Nanobody binding to the bacterial RNA-binding protein YhbY

A glutamate on one helix of YhbY stands out at this site, offering a charged hydrogen-bond acceptor beside a largely nonpolar patch of helix, strand and loop. Every structure described here is a model, and every effect on binding is calculated rather than measured.

The target sequence is: MQLAGFQRKHLKGLAHGLKPIVFVGKEGLTDPVHDAVEEALLGHELIKVRFLDFKDQRKDLAEKLAKKSQSALVGMIGHLAILYRPHPEPEHRRVELPTKKDKKEKKKDK

The starting nanobody is: QVQLVETGGGLVQPGGSLRLSCTASGFTISVHIMTWYRQAPGKQRELVAVILSRTGYTNYTDSVRGRFTISRDNTKNMVYLQMNSLKPEDTAVYYCNVYPSESWGQGTQVTVSS

A model of the two together, with the target as the first chain:
Amino acid sequence: MQLAGFQRKHLKGLAHGLKPIVFVGKEGLTDPVHDAVEEALLGHELIKVRFLDFKDQRKDLAEKLAKKSQSALVGMIGHLAILYRPHPEPEHRRVELPTKKDKKEKKKDK
Amino acid sequence: QVQLVETGGGLVQPGGSLRLSCTASGFTISVHIMTWYRQAPGKQRELVAVILSRTGYTNYTDSVRGRFTISRDNTKNMVYLQMNSLKPEDTAVYYCNVYPSESWGQGTQVTVSS
Repeated sequence: MQLAGFQRKHLKGLAHGLKPIVFVGKEGLTDPVHDAVEEALLGHELIKVRFLDFKDQRKDLAEKLAKKSQSALVGMIGHLAILYRPHPEPEHRRVELPTKKDKKEKKKDK
Repeated sequence: QVQLVETGGGLVQPGGSLRLSCTASGFTISVHIMTWYRQAPGKQRELVAVILSRTGYTNYTDSVRGRFTISRDNTKNMVYLQMNSLKPEDTAVYYCNVYPSESWGQGTQVTVSS
């Protein structure tokens, strides 16, 4: 899933107050971790994943995690990865993405 | 009305154990991600443990891993935190929460002191 820069900034703003609910430990991207990410994305669309290790590998692992879950890697903040996947049913989506047709200035989180 | 009530806190010596309980009312926990947080005096509230609904996935902050266990009983609509090998650093008010709510109950005080 491709996200424009302004969409990434918007999602990072929404994620600011969220706490991570999936943790990746020394065992790496195990099946339970993948299953937990799937459940969390279906329920919340925008989540944080915390890496407990893997300093130099965190971004590569986050990209693998996003690819497997068919989500977008919004960004990395230290050991946190922000993942986004809209609910498959449009009427159940809670996270709103701005489009480029939203050209009039709305107050955006910095 | 949605409520989470924490119980089971107390005074315990280092190395001791406590089991915290969280009773939910006004909603069923079975489809929700449930969490425990704690807040020590002068510190920000921090995540301690999480339990997901479908997979049963659990995880913990590093300082409690291996010592604390989160569990749920969907038939009683309750969440638990078993705390073993308690340390003075675990002294805090403990809160149960339904992710991602920012509404907090009164919590239950845990004090670990010799």

Numbering runs sequentially along each chain, without an antibody scheme. The glutamate is the target's E39, initially hydrogen-bonded by binder residues 53 to 55 in CDR2. Nearby, binder L52 lies against target A36, Y57 and N59 bond to the backbone of target F23, and Y99 in CDR3 meets target I21 and H44. Each design mutates the best binder so far, called the reference.

(1) The mutations L to F at position 52, T to S at 55 and Y to H at 99 come out ahead in the prediction. The leucine reached only target A36 and E39, whereas the larger ring also covers I21, V22 and A40. Positions 55 and 99 keep their contacts, and binder P100 now meets target H44. Fuller nonpolar packing is a plausible cause, though no mutation is isolated. This design becomes the reference.

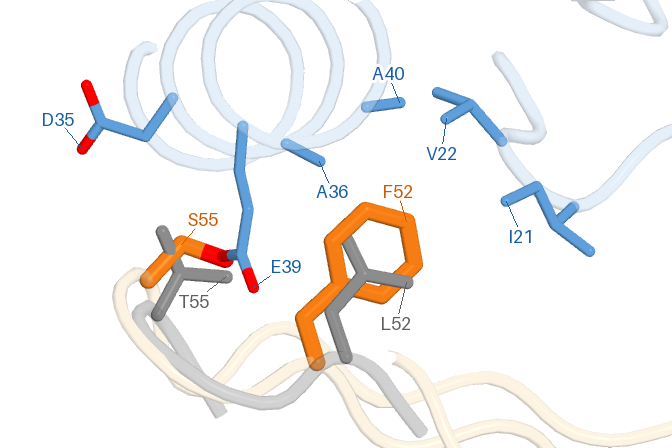
L to F at 52 and T to S at 55 near target I21, A36 and E39, with old side chains gray, new ones orange and target residues blue. Throughout, dashed lines are the polar contacts of just the one model drawn; some don't hold up in repeat predictions, and the text doesn't count them.

(2) With I to Y at position 33 in CDR1, V to W at 50 and Y to M at 57, the nanobody is predicted to bind far worse. No reliable complex emerges. Binder I33 and V50 both rested on target I21, where two large rings may not fit, and methionine lacks the hydroxyl with which Y57 could bond to the backbone of target F23.

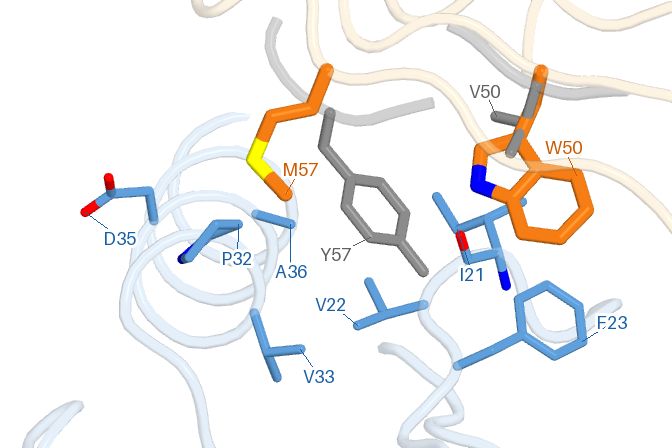
Y to M at 57 and V to W at 50, overlaid on the reference pose near target I21, V22 and F23.

(3) Changing H to R at position 99 puts the design far behind in the prediction. The model can no longer place the binder with confidence. Histidine lay against target I21 and H44, and a long, positively charged chain probably suits that partly nonpolar spot poorly, especially with target K19 nearby.

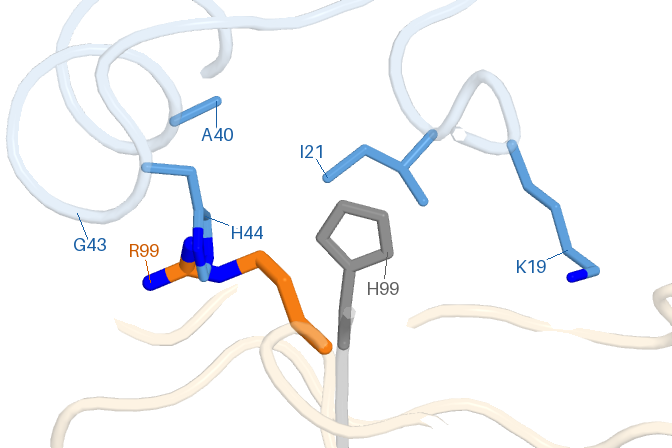
H to R at 99, overlaid on the reference pose near target K19, I21 and H44.

(4) The mutation S to H at position 55 is predicted to bind worse. Histidine still touches target D35 but loses both the backbone and side-chain hydrogen bonds to E39, and binder Y57 slips off target V22. A small hydroxyl side chain seems to fit beside the carboxylate in a way the ring cannot.

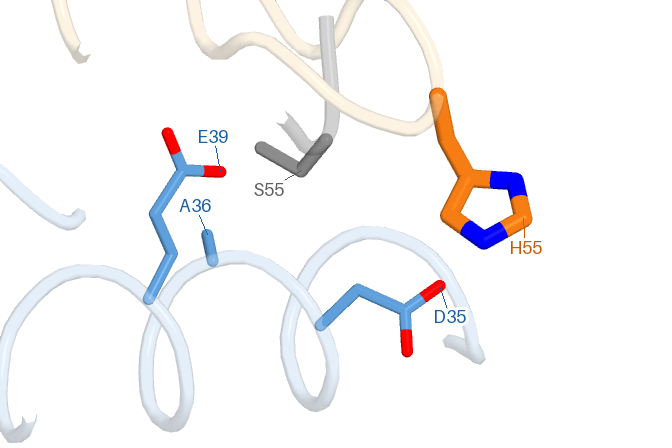
S to H at 55 beside target D35, A36 and E39.

(5) A design with S to G at position 53 comes out ahead in the prediction and is carried forward. Glycine keeps the backbone hydrogen bond to target E39 but gives up the side-chain bond, while binder P100 loses its packing against target H44. These contacts do not explain the gain, but they suggest that this hydroxyl is dispensable.

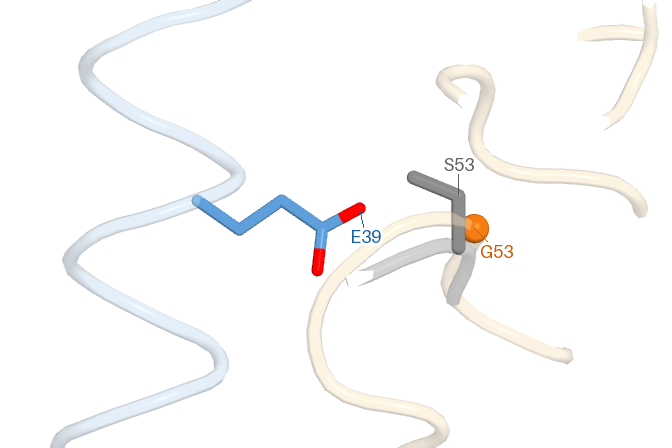
S to G at 53 beside target E39.

(6) With H to K at position 99, predicted binding is much worse. The ring's packing on target I21 and H44 gives way to an uncertain pose. Lysine thus echoes arginine, strengthening the inference that a flexible cation is a poor substitute here.

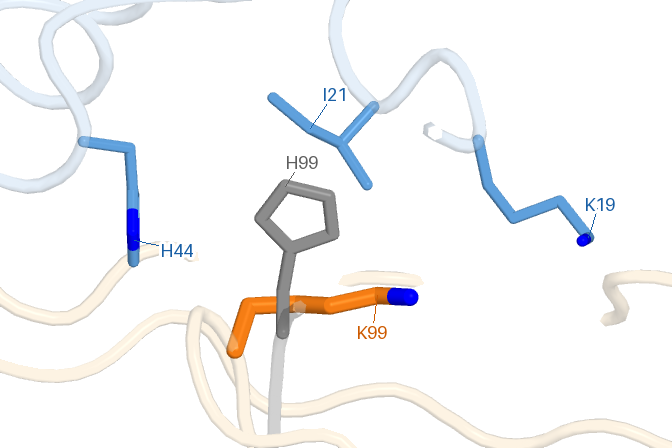
H to K at 99, overlaid on the reference pose near target K19, I21 and H44.

(7) Combining F to N at position 52, G to E at 53 and S to G at 55 leaves the design far behind in the prediction. No dependable pose is found. The mutations remove the ring covering target I21, V22 and A36, put a negative charge beside target E39, and delete a hydroxyl that bonded to it. Any of these could be responsible.

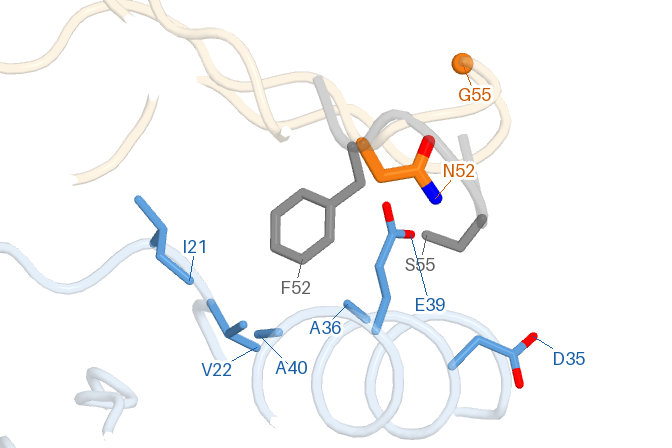
F to N at 52 and S to G at 55, overlaid on the reference pose near target I21, A36 and E39.

(8) The mutation V to I at position 50 is predicted to bind better. In the reference, valine only grazes target I21, while isoleucine, one carbon larger, packs against it. The extra carbon probably closes a small gap between nonpolar surfaces, and the design becomes the reference.

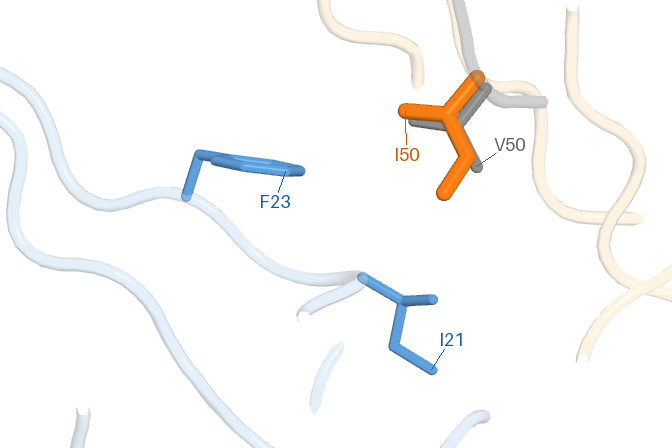
V to I at 50 beside target I21 and F23.

(9) Together, I to V at position 50, S to T at 55 and P to G at 100 come out far behind in the prediction. Valine still meets target I21, and threonine keeps the bonds to E39. Glycine loses proline's faint contacts with target L18 and H44. Such small differences hardly explain the drop, although a looser CDR3 and the smaller residue at 50 may contribute.

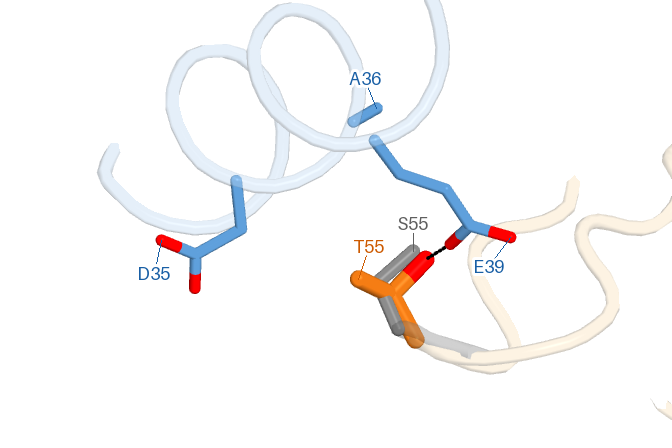
S to T at 55 beside target D35, A36 and E39.

(10) Changing F to G at position 52 gives far worse predicted binding. The ring had spanned target I21, V22, A36, E39 and A40, and without it the model settles on no convincing complex. As a lone mutation, this is good evidence that the patch needs a substantial side chain over it.

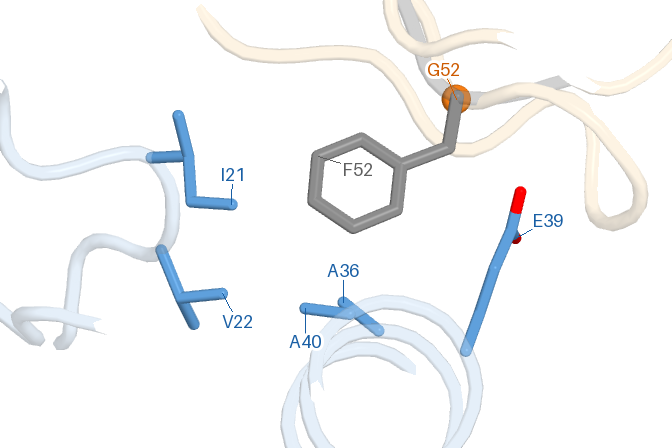
F to G at 52, overlaid on the reference pose near target I21, V22, A36, E39 and A40.

(11) The design with G to A at position 53, R to K at 54 and H to Y at 99 comes out ahead in the prediction. Positions 53 and 54 keep their backbone bonds to target E39, and tyrosine packs on target I21 and H44 as histidine did. Binder I33 loses contact with target I21. The contacts offer no clear reason for the gain, and all three mutations pass into the reference together.

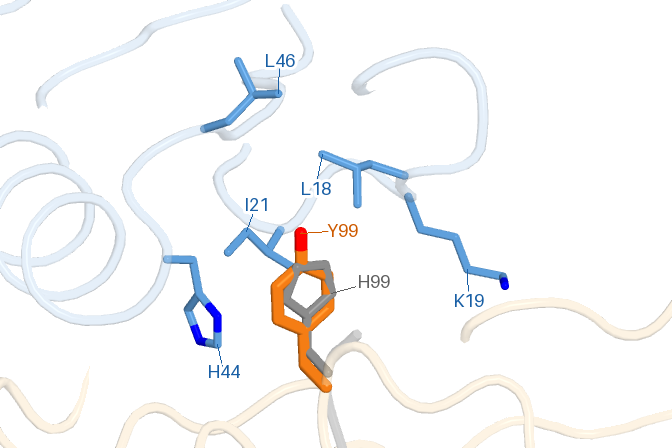
H to Y at 99 near target K19, I21 and H44.

(12) With I to V at position 50, Y to A at 57 and Y to V at 99, the binder is predicted to bind far worse. Its placement becomes uncertain. Binder Y57 had covered target V22, P32 and A36 and bonded to the backbone of F23, which alanine is too short to replicate. All three side chains shrink, so the lost packing may be cumulative.

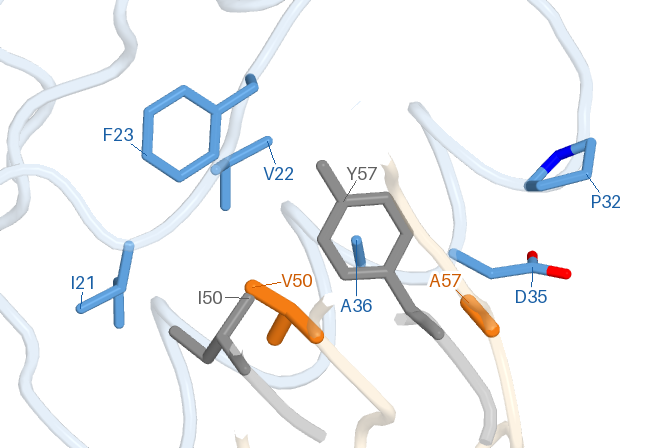
Y to A at 57 and I to V at 50 near target I21, V22, F23 and P32.

(13) The mutations S to D at position 55, Y to F at 99 and E to A at 102 fall far behind in the prediction. The model yields no trustworthy pose. Aspartate would face the acidic target residues D35 and E39, making repulsion a likely cause. Phenylalanine keeps a ring and binder E102 only brushed target G17, but neither mutation can be judged separately.

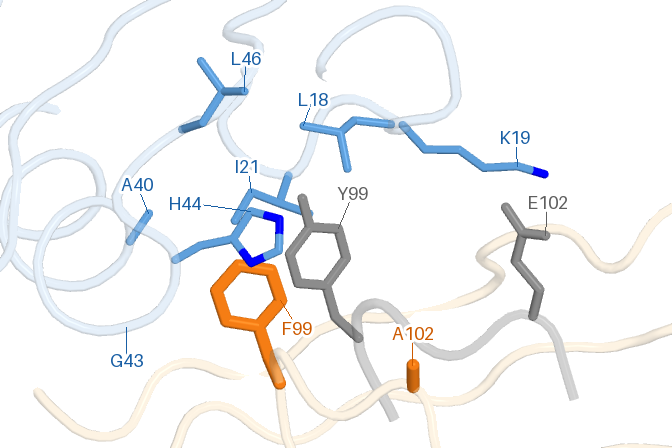
Y to F at 99 and E to A at 102 near target K19, I21 and H44.

(14) Pairing I to V at position 50 and S to T at 55 with P to L at 100 is predicted to bind much worse. Positions 50 and 55 keep their contacts, leucine packs on target L18 and H44, and binder Y99 gains a bond to the backbone of target K19. However, binder Y37, L47 and Y57 lose their packing on target K19, F23 and P32, respectively. The binder may shift toward its CDR3 contacts at the expense of these others.

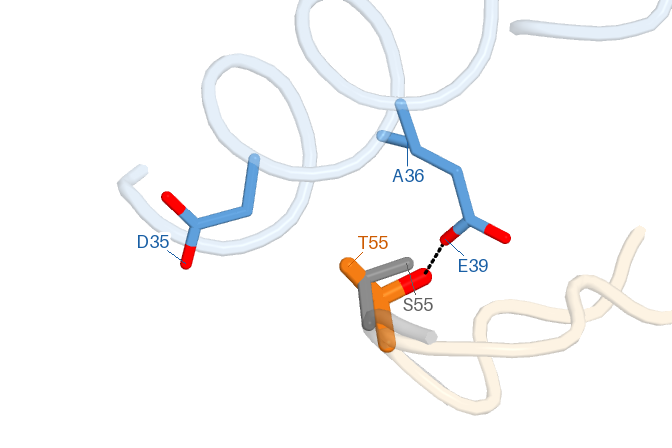
S to T at 55 beside target D35, A36 and E39.

(15) On its own, Y to T at position 99 comes out far behind in the prediction. Threonine still touches target I21 but no longer reaches H44. This suggests that the position must bridge both residues, as tyrosine and histidine do.

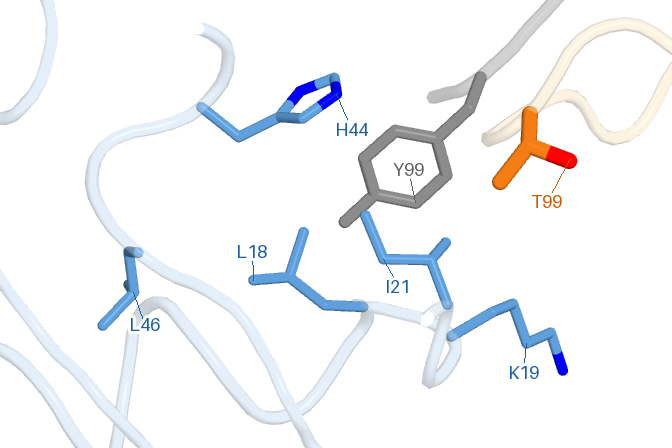
Y to T at 99 near target I21 and H44.

(16) A design with I to T at position 50, S to Y at 55 and Y to V at 99 has far worse predicted binding. No secure pose results. It sets a polar group against target I21, a bulky ring beside E39 and a short side chain opposite H44. The last two resemble the unfavorable single mutations in designs 4 and 15.

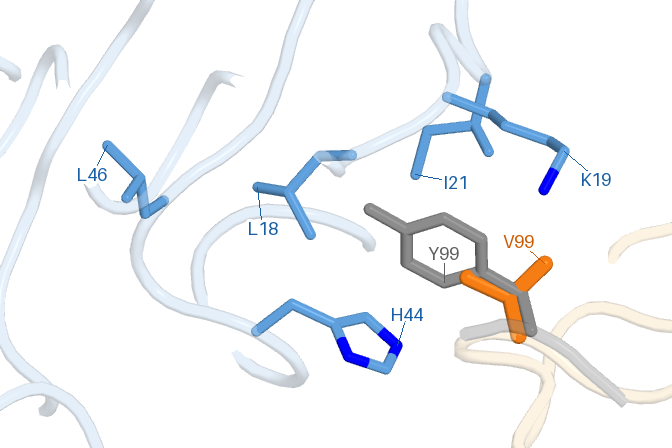
Y to V at 99, overlaid on the reference pose near target I21 and H44.

(17) With S to D at position 55, Y to W at 99 and P to A at 100, the design lands far behind in the prediction. The binding pose is unresolved. Aspartate again replaces a hydrogen-bond donor to target E39 with a like charge. Tryptophan may crowd target I21 and H44, and alanine removes a proline that skimmed H44, but their individual effects are unknown.

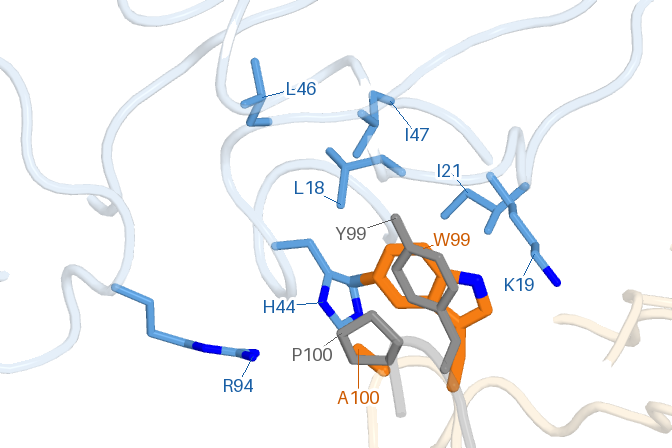
Y to W at 99 and P to A at 100 near target L18, I21 and H44.

(18) The mutations I to F at position 50, F to W at 52 and Y to W at 57 are predicted to bind far worse. The model finds no firm arrangement. These neighbors already covered target I21, V22 and A36, so enlarging all three probably overfills the space.

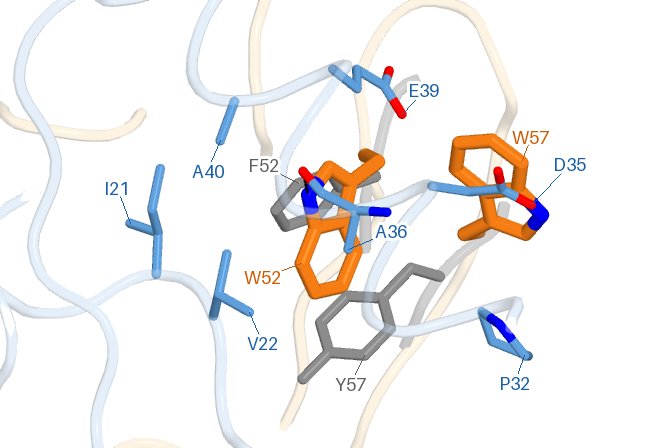
F to W at 52 and Y to W at 57 near target I21, V22, P32 and A36.

Design 11 is the best overall, with a confidently modelled interface and far better predicted binding than the start. It differs from the starting nanobody by carrying I50, F52, A53, K54 and S55.

Its sequence is: QVQLVETGGGLVQPGGSLRLSCTASGFTISVHIMTWYRQAPGKQRELVAIIFAKSGYTNYTDSVRGRFTISRDNTKNMVYLQMNSLKPEDTAVYYCNVYPSESWGQGTQVTVSS

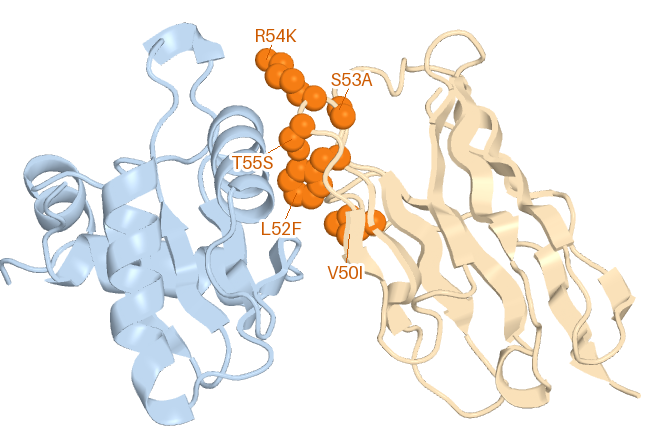
The final complex, with the target pale blue, the binder pale orange and side chains that differ from the start as orange spheres.

The predictions favor a binder that covers the nonpolar patch around target I21 while hydrogen-bonding to target E39. The patch is best served by isoleucine at binder position 50 and phenylalanine at 52, with Y57 extending to target P32 and the backbone of F23. Target E39 takes backbone bonds from binder positions 53 to 55, with a small residue preferred at 53 and a small hydroxyl side chain at 55. At binder position 99, tyrosine or histidine bridges target I21 and H44, while framework residues Y37 and L47 rest on target K19 and F23.

The models disfavor stripping the side chain from 52, histidine at 55, and arginine, lysine or threonine at 99. On the weaker evidence of combined mutations, they also argue against acidic residues beside target E39, several enlarged rings over the patch, and replacing binder Y57 or P100.